A lone tryptophan sits in the binding site of this target, a DUF1844 domain-containing protein, on a helix that also offers leucines and small polar side chains. Acidic residues line a neighbouring loop and another helix.

Target sequence: MEEKKEKLSMKDLILLFFSTISARCWARLGLTEDEYGDFYQDLEEARLGIDMLDAIFNKIKGLVDEEVRREMEGVLSTLKLNYFHQYQKSKKKETKNA

The binder has 70 residues, arranged as a long N-terminal loop followed by two helices.

Starting sequence: NPLPGAASKEPLPGETPEEYRAAKAYIAQIYRQLLRNFRRLLRRSKHRLIKEAAQREIDLTEEKLRRALA

Predicted complex (target, then binder):
């Protein structure tokens, strides 16, 4: 069966990237498996990803429907909360060991 | 506060059974949120490249979810 030609939507590509970067951010927070099946925390990498997701969301939020917008906002809010918590735990651990 | 030791397959030293179950539930919720987003993309996109990428992410995330709940 011949496949119909469909042009790649920039919006769909950006939404794919938003979701895949989100998954990587969770892994860099140390809360989910990384690409090797390991639990590994790298808060600088997590912060970079979250900052980019925030920028992407703010640029695209008027171009997506309400369901997608709410989900993107929820992902971003939850990632930011967990970043703050992991960062505080990291600093508290440093203080105890100092 | 996010749950301590949420990344572990086994309870951390000093972690109660309740804390361990809550941590596993929280990790599962993360994976289900990711699945919701990838599944929406698979359902709505008309482009084979996007559908194939979304399906791959779904398969990977389902496997990770299964391991997290084991």
């Amino acid at each position: 069966m011949e496949e119909k030609k469909e042009k790649l939507s920039m919006k769909d590509l950006i939404l794919l990237f938003f979701s895949t970067i989100s998954a990587r951010c969770w892994a860099r927070l140390g809360l989910t498996e990384d690409e090797y099946g390991d639990f590994y925390q790298d808060l600088e990498e997590a912060r970079l990803g979250i900052d980019m997701l925030d920028a992407i969301f703010n640029k695209i939020k008027g171009l997506v429907d309400e369901e997608v917008r709410r989900e993107m906002e929820g992902v971003l809010s939850t990632l930011k909360l967990n970043y703050f918590h992991q960062y505080q735990k990291s600093k508290k651990k440093e203080t105890k060991n100092a | 506060n996010p749950l301590p030791g949420a990344a572990s397959k086994e309870p951390l030293p000093g972690e109660t059974p309740e804390e361990y179950r809550a941590a596993k539930a929280y990790i599962a919720q993360i994976y289900r949120q990711l699945l919701r987003n990838f599944r929406r993309l698979l359902r709505r996109s008309k482009h084979r490249l996007i559908k194939e990428a979304a399906q791959r992410e779904i398969d990977l995330t389902e496997e990770k979810l299964r391991r997290a709940l084991a």

All structures and effects on binding described here are computed, and none has been measured. Each design is compared with the best design so far, and its replacements are carried forward only if it ranks better.

The first design changes binder Asn37 to Met, and predicted binding is improved. From the first helix, asparagine only grazes the target's Ser19, Glu71 and Val75, whereas methionine rests against all three and reaches Phe18. A longer, flexible side chain probably fills the space between these target helices more fully. Met37 is kept.

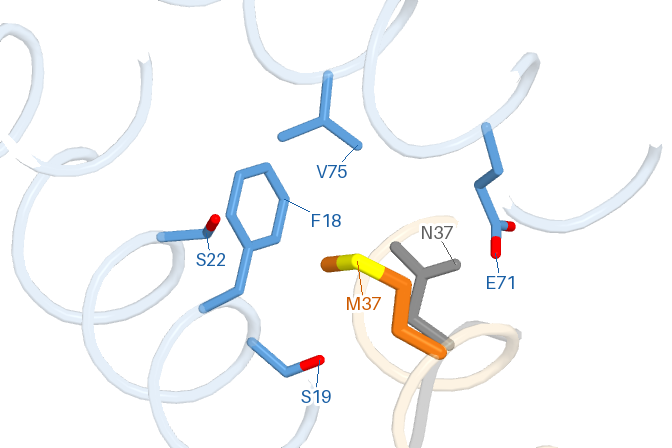
Binder Asn37 (gray) to Met (orange), with target Phe18, Ser19, Ser22, Glu71 and Val75 in blue. In every panel, a dashed line is a polar contact in that particular model; the text follows the consensus of the predictions, so the two can differ.

Changing binder Leu34 to Gln leaves predicted binding unchanged. Leucine, on the first helix, lies against target Ser22, Ala23 and the tryptophan, Trp26. Glutamine retains only Ala23, and binder Met37 loses touch with target Phe18. The contacts do not explain why this thinner packing is tolerated. Leu34 stays.

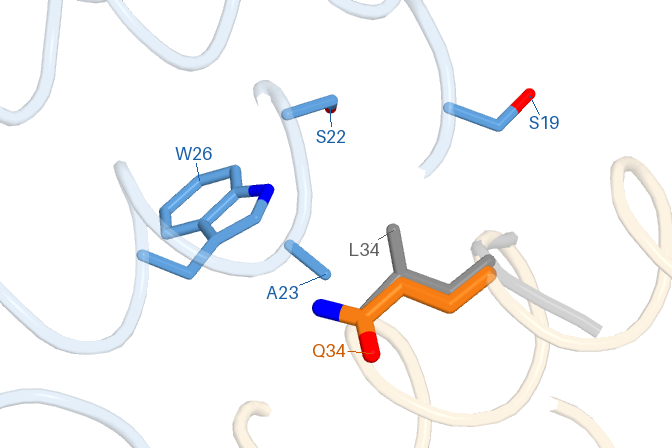
Leu34 to Gln, beside target Ser19, Ser22, Ala23 and Trp26.

In the binder's N-terminal loop, Pro4 to Phe is predicted to be neutral. Proline has no lasting contact with the target here, and the phenyl ring merely brushes target Gly30 and Phe39. Extra hydrophobic surface presumably offers little unless it becomes buried. Pro4 remains.

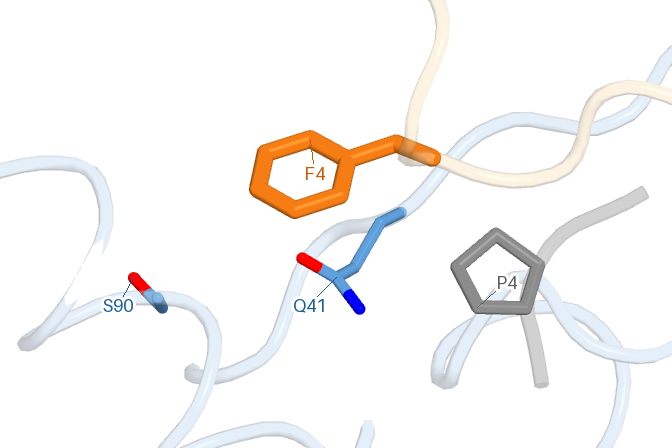
Pro4 to Phe, with the old binder overlaid on the new pose and target Gln41 and Ser90 drawn.

The design with binder Met37 to His ranks worse. Histidine forms a hydrogen bond to target Glu71 and still meets Val75, but gives up Phe18 and Ser19. Its rigid ring may be unable to follow methionine's path toward the helix bearing Ser19, and the new bond does not appear to compensate. Met37 is retained.

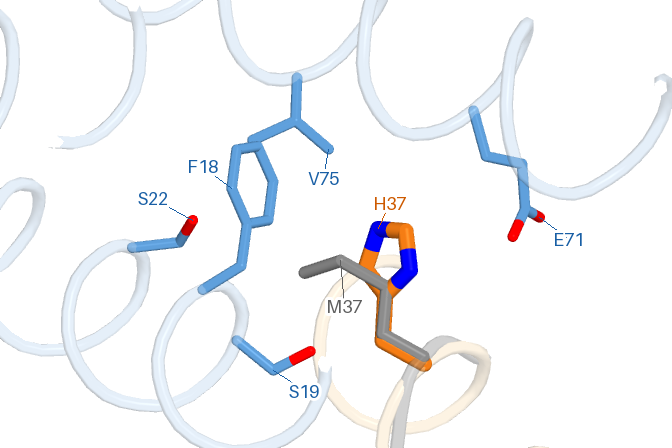
Met37 to His, among target Phe18, Ser19, Glu71 and Val75.

His47 to Leu, in the loop between the binder's helices, ranks about the same. Histidine bonds to the backbone of target Glu6 and leans on Lys7 and Leu8. Leucine cannot make that hydrogen bond, but fits against Glu6, Leu8 and Ser9, so one set of contacts may stand in for the other. His47 stays.

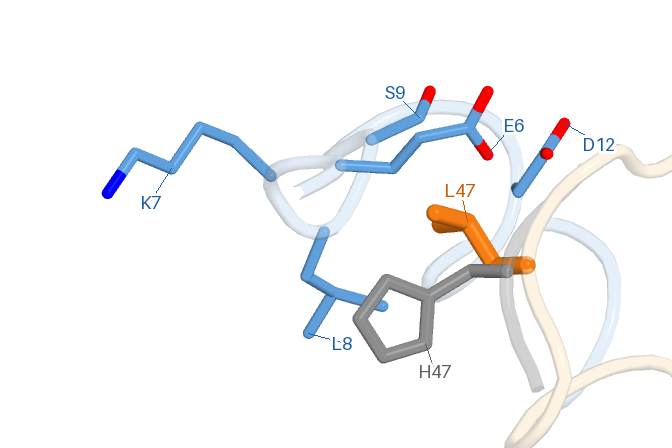
His47 to Leu, near target Glu6, Lys7, Leu8 and Ser9.

The next design combines Tyr26 to Gln with Leu41 to Trp, both on the binder's first helix, and predicted binding is sharply reduced. Glutamine preserves the hydrogen bond to target Asn82 but lacks the packing that tyrosine supplies there. Tryptophan keeps leucine's contacts with target Leu15 and Leu16, adding Asp12 and a hydrogen bond to Ser19. Meanwhile, binder Leu34 and Met37 both lose contacts. The bulky indole may unseat the helix, or the missing tyrosine ring may be responsible. Neither replacement is kept.

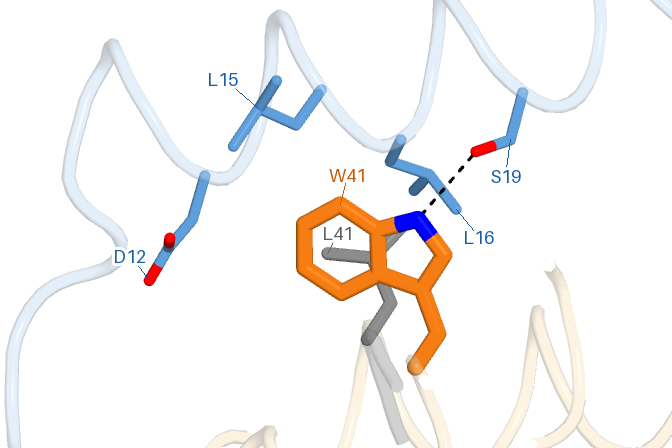
Leu41 to Trp, with target Asp12, Leu15, Leu16 and Ser19.

With binder Leu41 to Ile and Lys64 to Arg, predicted binding is unchanged. Isoleucine holds on to target Leu16 but loses Leu15. On the second helix, arginine still lies against target Glu33, although it drops lysine's hydrogen bond to that residue's backbone and brings its positive charge near target Arg24. These conservative replacements are tolerated together but are not carried forward.

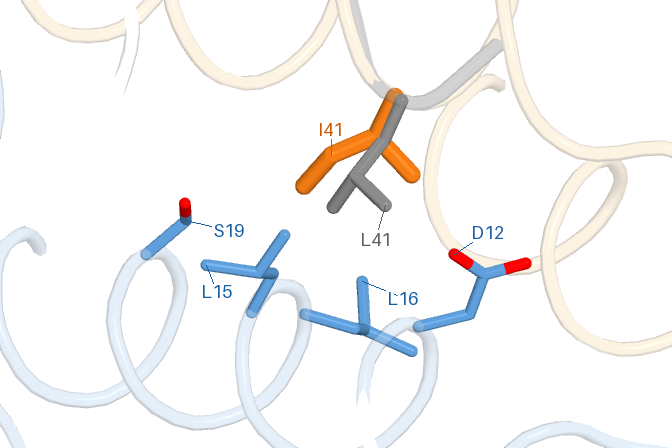
Leu41 to Ile, beside target Asp12, Leu15, Leu16 and Ser19.

Binder Gln33 to Asn and Arg48 to Asn are together predicted to be neutral. Shortening residue 33 withdraws it from target Val75 and leaves only a glancing contact with Glu71. Arg48, on the second helix, scarcely reaches target Glu3, and its replacement finds no regular partner. Neither original side chain seems to contribute much, and both remain.

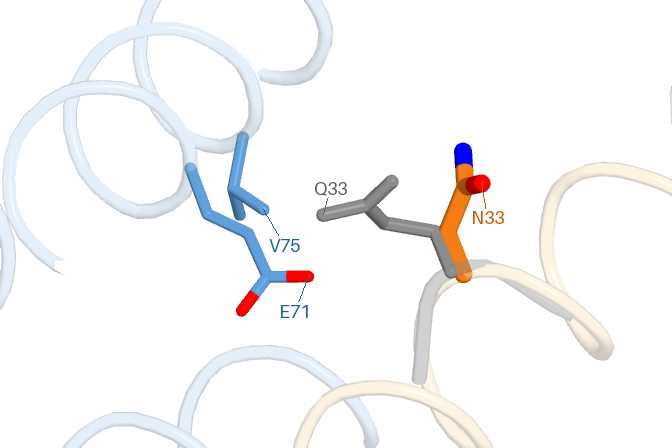
Gln33 to Asn, near target Glu71 and Val75.

A design carrying Ile27 to Ala and Lys64 to Ala, one on each binder helix, ranks better. Residue 27 goes from packing against target Leu31 to skimming Leu31 and Thr32. Residue 64 stays against target Glu33 but loses its hydrogen bond to the backbone. Elsewhere, binder Leu3 settles onto target Leu81, Asn82 and His85, while Met37 leaves target Val75. Smaller side chains may let the binder seat more comfortably, but neither replacement can be credited alone. Both alanines are carried forward.

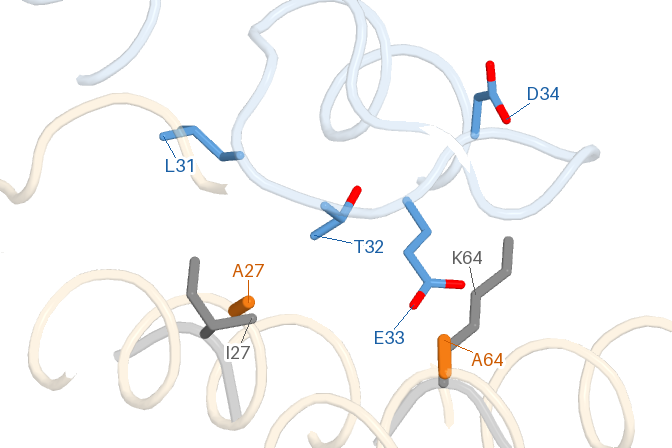
Lys64 to Ala and Ile27 to Ala, along target Leu31, Thr32, Glu33 and Asp34.

Pairing binder Leu41 to Phe with Lys46 to Glu makes no appreciable difference to predicted binding. Phenylalanine covers the same target residues as leucine, Leu15 and Leu16. In the connecting loop, residue 46 exchanges its contact with target Glu6 for a salt bridge to Lys4, while binder Ser45 loses its hydrogen bond to target Asp12. Gains and losses may cancel, and the pair is set aside.

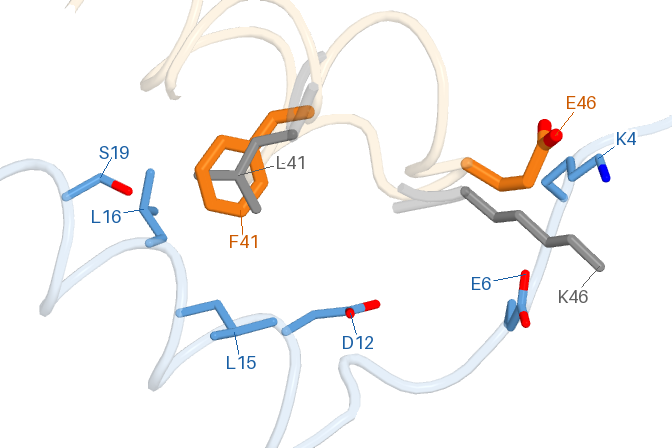
Leu41 to Phe and Lys46 to Glu, with target Lys4, Glu6, Leu15 and Leu16.

Binder Ala6 to Gly together with Ala27 to Leu is predicted to be deleterious. Glycine loses alanine's faint contacts with target Gly30, Leu31, Gln86 and Lys89. Leucine presses on target Thr32, and binder Leu3 comes away from the target. Either a more flexible N-terminal loop or renewed bulk at position 27 could account for the result. Both replacements are dropped.

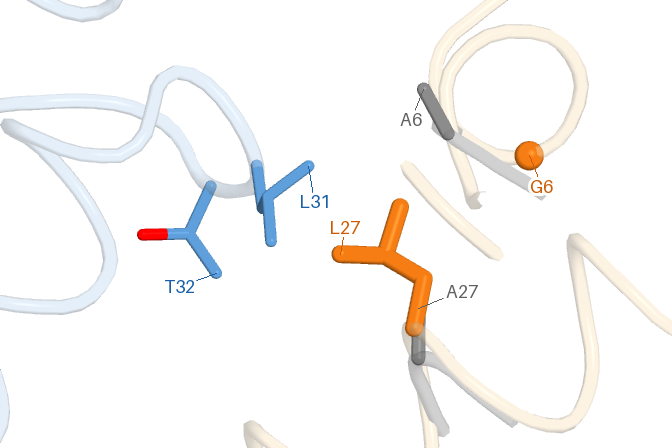
Ala6 to Gly and Ala27 to Leu, with the old binder overlaid on the new pose beside target Leu31 and Thr32.

The design with binder Ile30 to Ala and Lys46 to Leu ranks far worse. Isoleucine, on the first helix, spans target Trp26 and Thr32, whereas alanine reaches only Trp26. Binder Leu3 again loses its contacts. Leucine at 46 meets target Glu6 just as lysine does, so reduced hydrophobic cover beside the tryptophan is the likelier cause, though it is not tested separately. Neither replacement is adopted.

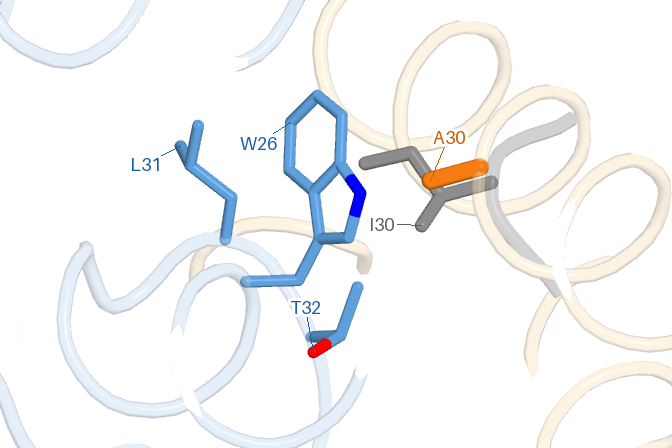
Ile30 to Ala, beside target Trp26, Leu31 and Thr32.

Two replacements in the binder's N-terminal loop, Ala6 to Met and Lys9 to His, improve predicted binding. Where alanine makes only light contact, methionine lies against target Gly30, Tyr40 and Gln41. Histidine gives up lysine's salt bridge to target Asp38, but keeps Phe39, adds Glu33 and forms a hydrogen bond to the backbone of Gly37. Together they appear to fit the binder's loop more closely to the target's. Both join the best design so far.

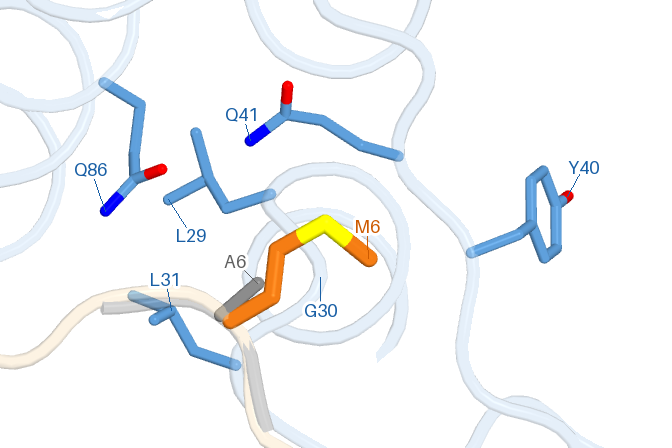
Ala6 to Met, among target Gly30, Leu31, Tyr40 and Gln41.

Binder Tyr31 to Asn is predicted to be neutral. From the first helix, tyrosine rests on target Thr32 and makes a hydrogen bond to the backbone of Glu33, while asparagine hardly reaches Thr32. Binder Arg67 gains packing against target Glu33, which may offset part of the loss. Tyr31 is retained.

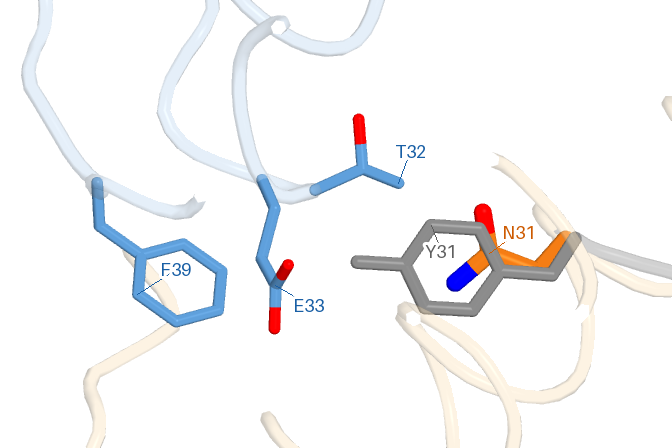
Tyr31 to Asn, near target Thr32, Glu33 and Phe39.

Predicted binding is reduced when binder His47 to Phe is combined with Glu57 to Ile. Phenylalanine keeps histidine's contacts with target Glu6 and Leu8 and adds Lys7 and Asp12. On the second helix, glutamate lies against target Thr20 and forms a salt bridge with Arg24, whereas isoleucine only grazes Thr20. Since position 47 has already tolerated leucine, the loss at 57 is the more plausible cause, although the phenyl ring may also play a part. The pair is discarded.

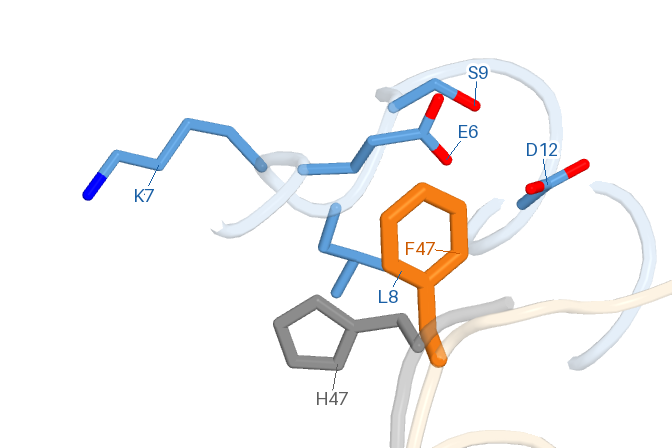
His47 to Phe, with target Glu6, Lys7, Leu8 and Asp12.

The design with binder Met37 to Gln ranks level with the best design so far. Glutamine loses target Phe18 and Glu71, but stays against Ser19 and forms a hydrogen bond to it. It resembles methionine in length and flexibility, unlike asparagine or histidine, which suggests that reaching Ser19 matters more here than being hydrophobic. Met37 stays.

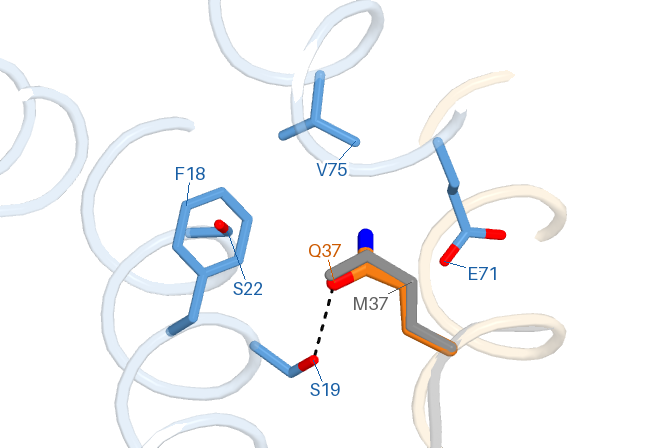
Met37 to Gln, among target Phe18, Ser19, Glu71 and Val75.

Changing binder Ala27 to Thr leaves predicted binding where it is. Threonine turns alanine's slight contacts into a hydrogen bond with the backbone of target Leu31 and packing against Thr32. However, other contacts lapse, including the salt bridge from binder Glu57 to target Arg24, so the local gain may be paid for elsewhere. Ala27 remains.

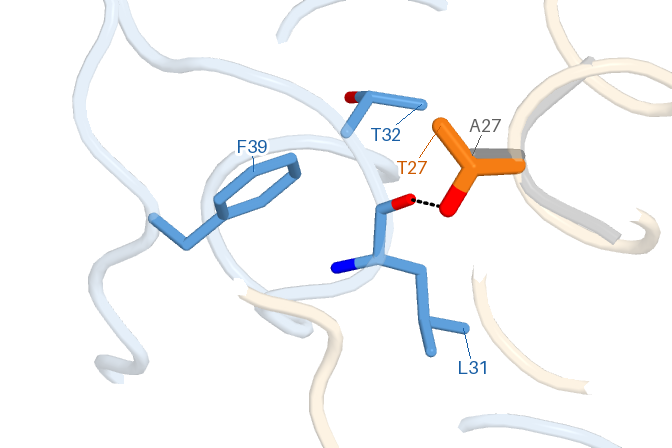
Ala27 to Thr, beside target Leu31, Thr32 and Phe39.

In the binder's N-terminal loop, His9 to Phe is predicted to be deleterious. Phenylalanine keeps the contact with target Phe39 but loses Glu33 and the hydrogen bond to the Gly37 backbone. Binder Leu3 also disengages. An aromatic ring alone seems insufficient, perhaps because histidine's ring nitrogen helps to anchor the loop. His9 is kept.

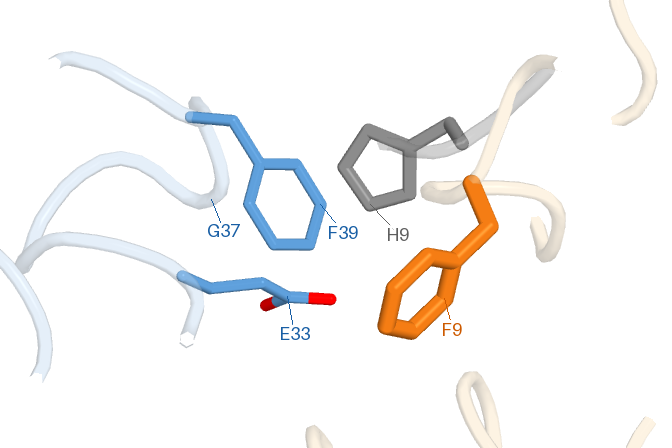
His9 to Phe, near target Glu33, Gly37 and Phe39.

With binder Met6 to Ala and His9 to Ala, the design ranks worse. Residue 6 no longer reaches target Tyr40 or Gln41 and just skims Gly30, Leu31 and Lys89. Residue 9 loses target Glu33 and Gly37, retaining only a trace of contact with Phe39. Methyl groups are probably too short to bridge the two loops, although the share of each position is unresolved. Met6 and His9 remain.

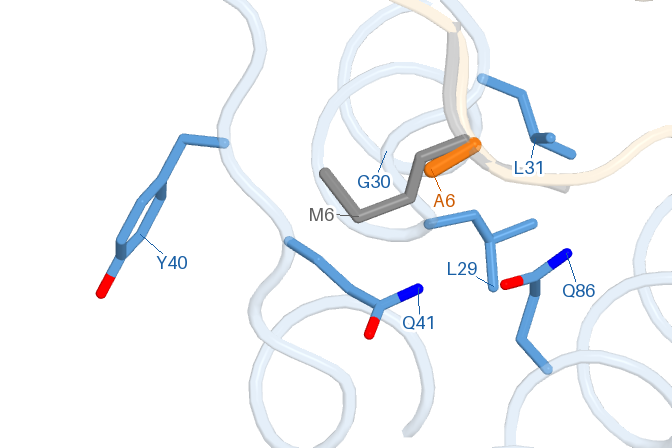
Met6 to Ala, among target Gly30, Leu31, Tyr40 and Gln41.

The best design overall carries Ala6 to Met, Lys9 to His, Ile27 to Ala, Asn37 to Met and Lys64 to Ala. It ranks far better than the starting design, and its interface is predicted with confidence.

Final sequence: NPLPGMASHEPLPGETPEEYRAAKAYAAQIYRQLLRMFRRLLRRSKHRLIKEAAQREIDLTEEALRRALA

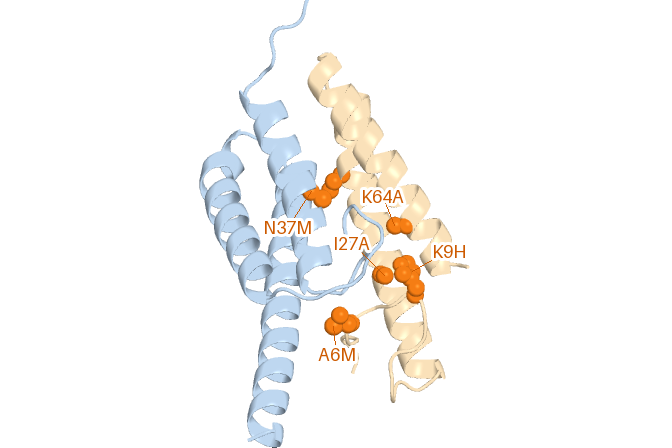
The final complex, with the target in pale blue, the binder in pale orange and the side chains that differ from the start as orange spheres.

Against this target, the predictions favor a binder helix with a largely hydrophobic face laid along the target from Leu15 to Trp26. The clearest preference is at binder position 37, for a long, flexible side chain that reaches target Ser19: methionine or glutamine rather than asparagine or histidine. Paired replacements suggest keeping isoleucine at 30 against target Trp26, tyrosine at 26 against target Asn82, and leucine, isoleucine or phenylalanine at 41. The largest predicted losses come from the pair containing alanine at 30 and the pair containing glutamine at 26 and tryptophan at 41.

Along the target loop from Gly30 to Gln41, the predictions favor methionine at binder position 6 together with a hydrogen-bonding histidine at 9, and alanines at 27 and 64 as a pair. They disfavor phenylalanine at 9, alanines at both 6 and 9, and glycine at 6 combined with leucine at 27.

Around this core, the modelled charges are complementary. Binder Arg40 and Arg44 face the target's acidic Asp65, Glu67 and Glu71, although neither arginine is varied here, and binder Glu57 is probably best left acidic opposite target Arg24. Binder positions 4, 31, 33, 34 and 47 each tolerate a replacement, so a contact seen in a model need not be one on which predicted binding depends.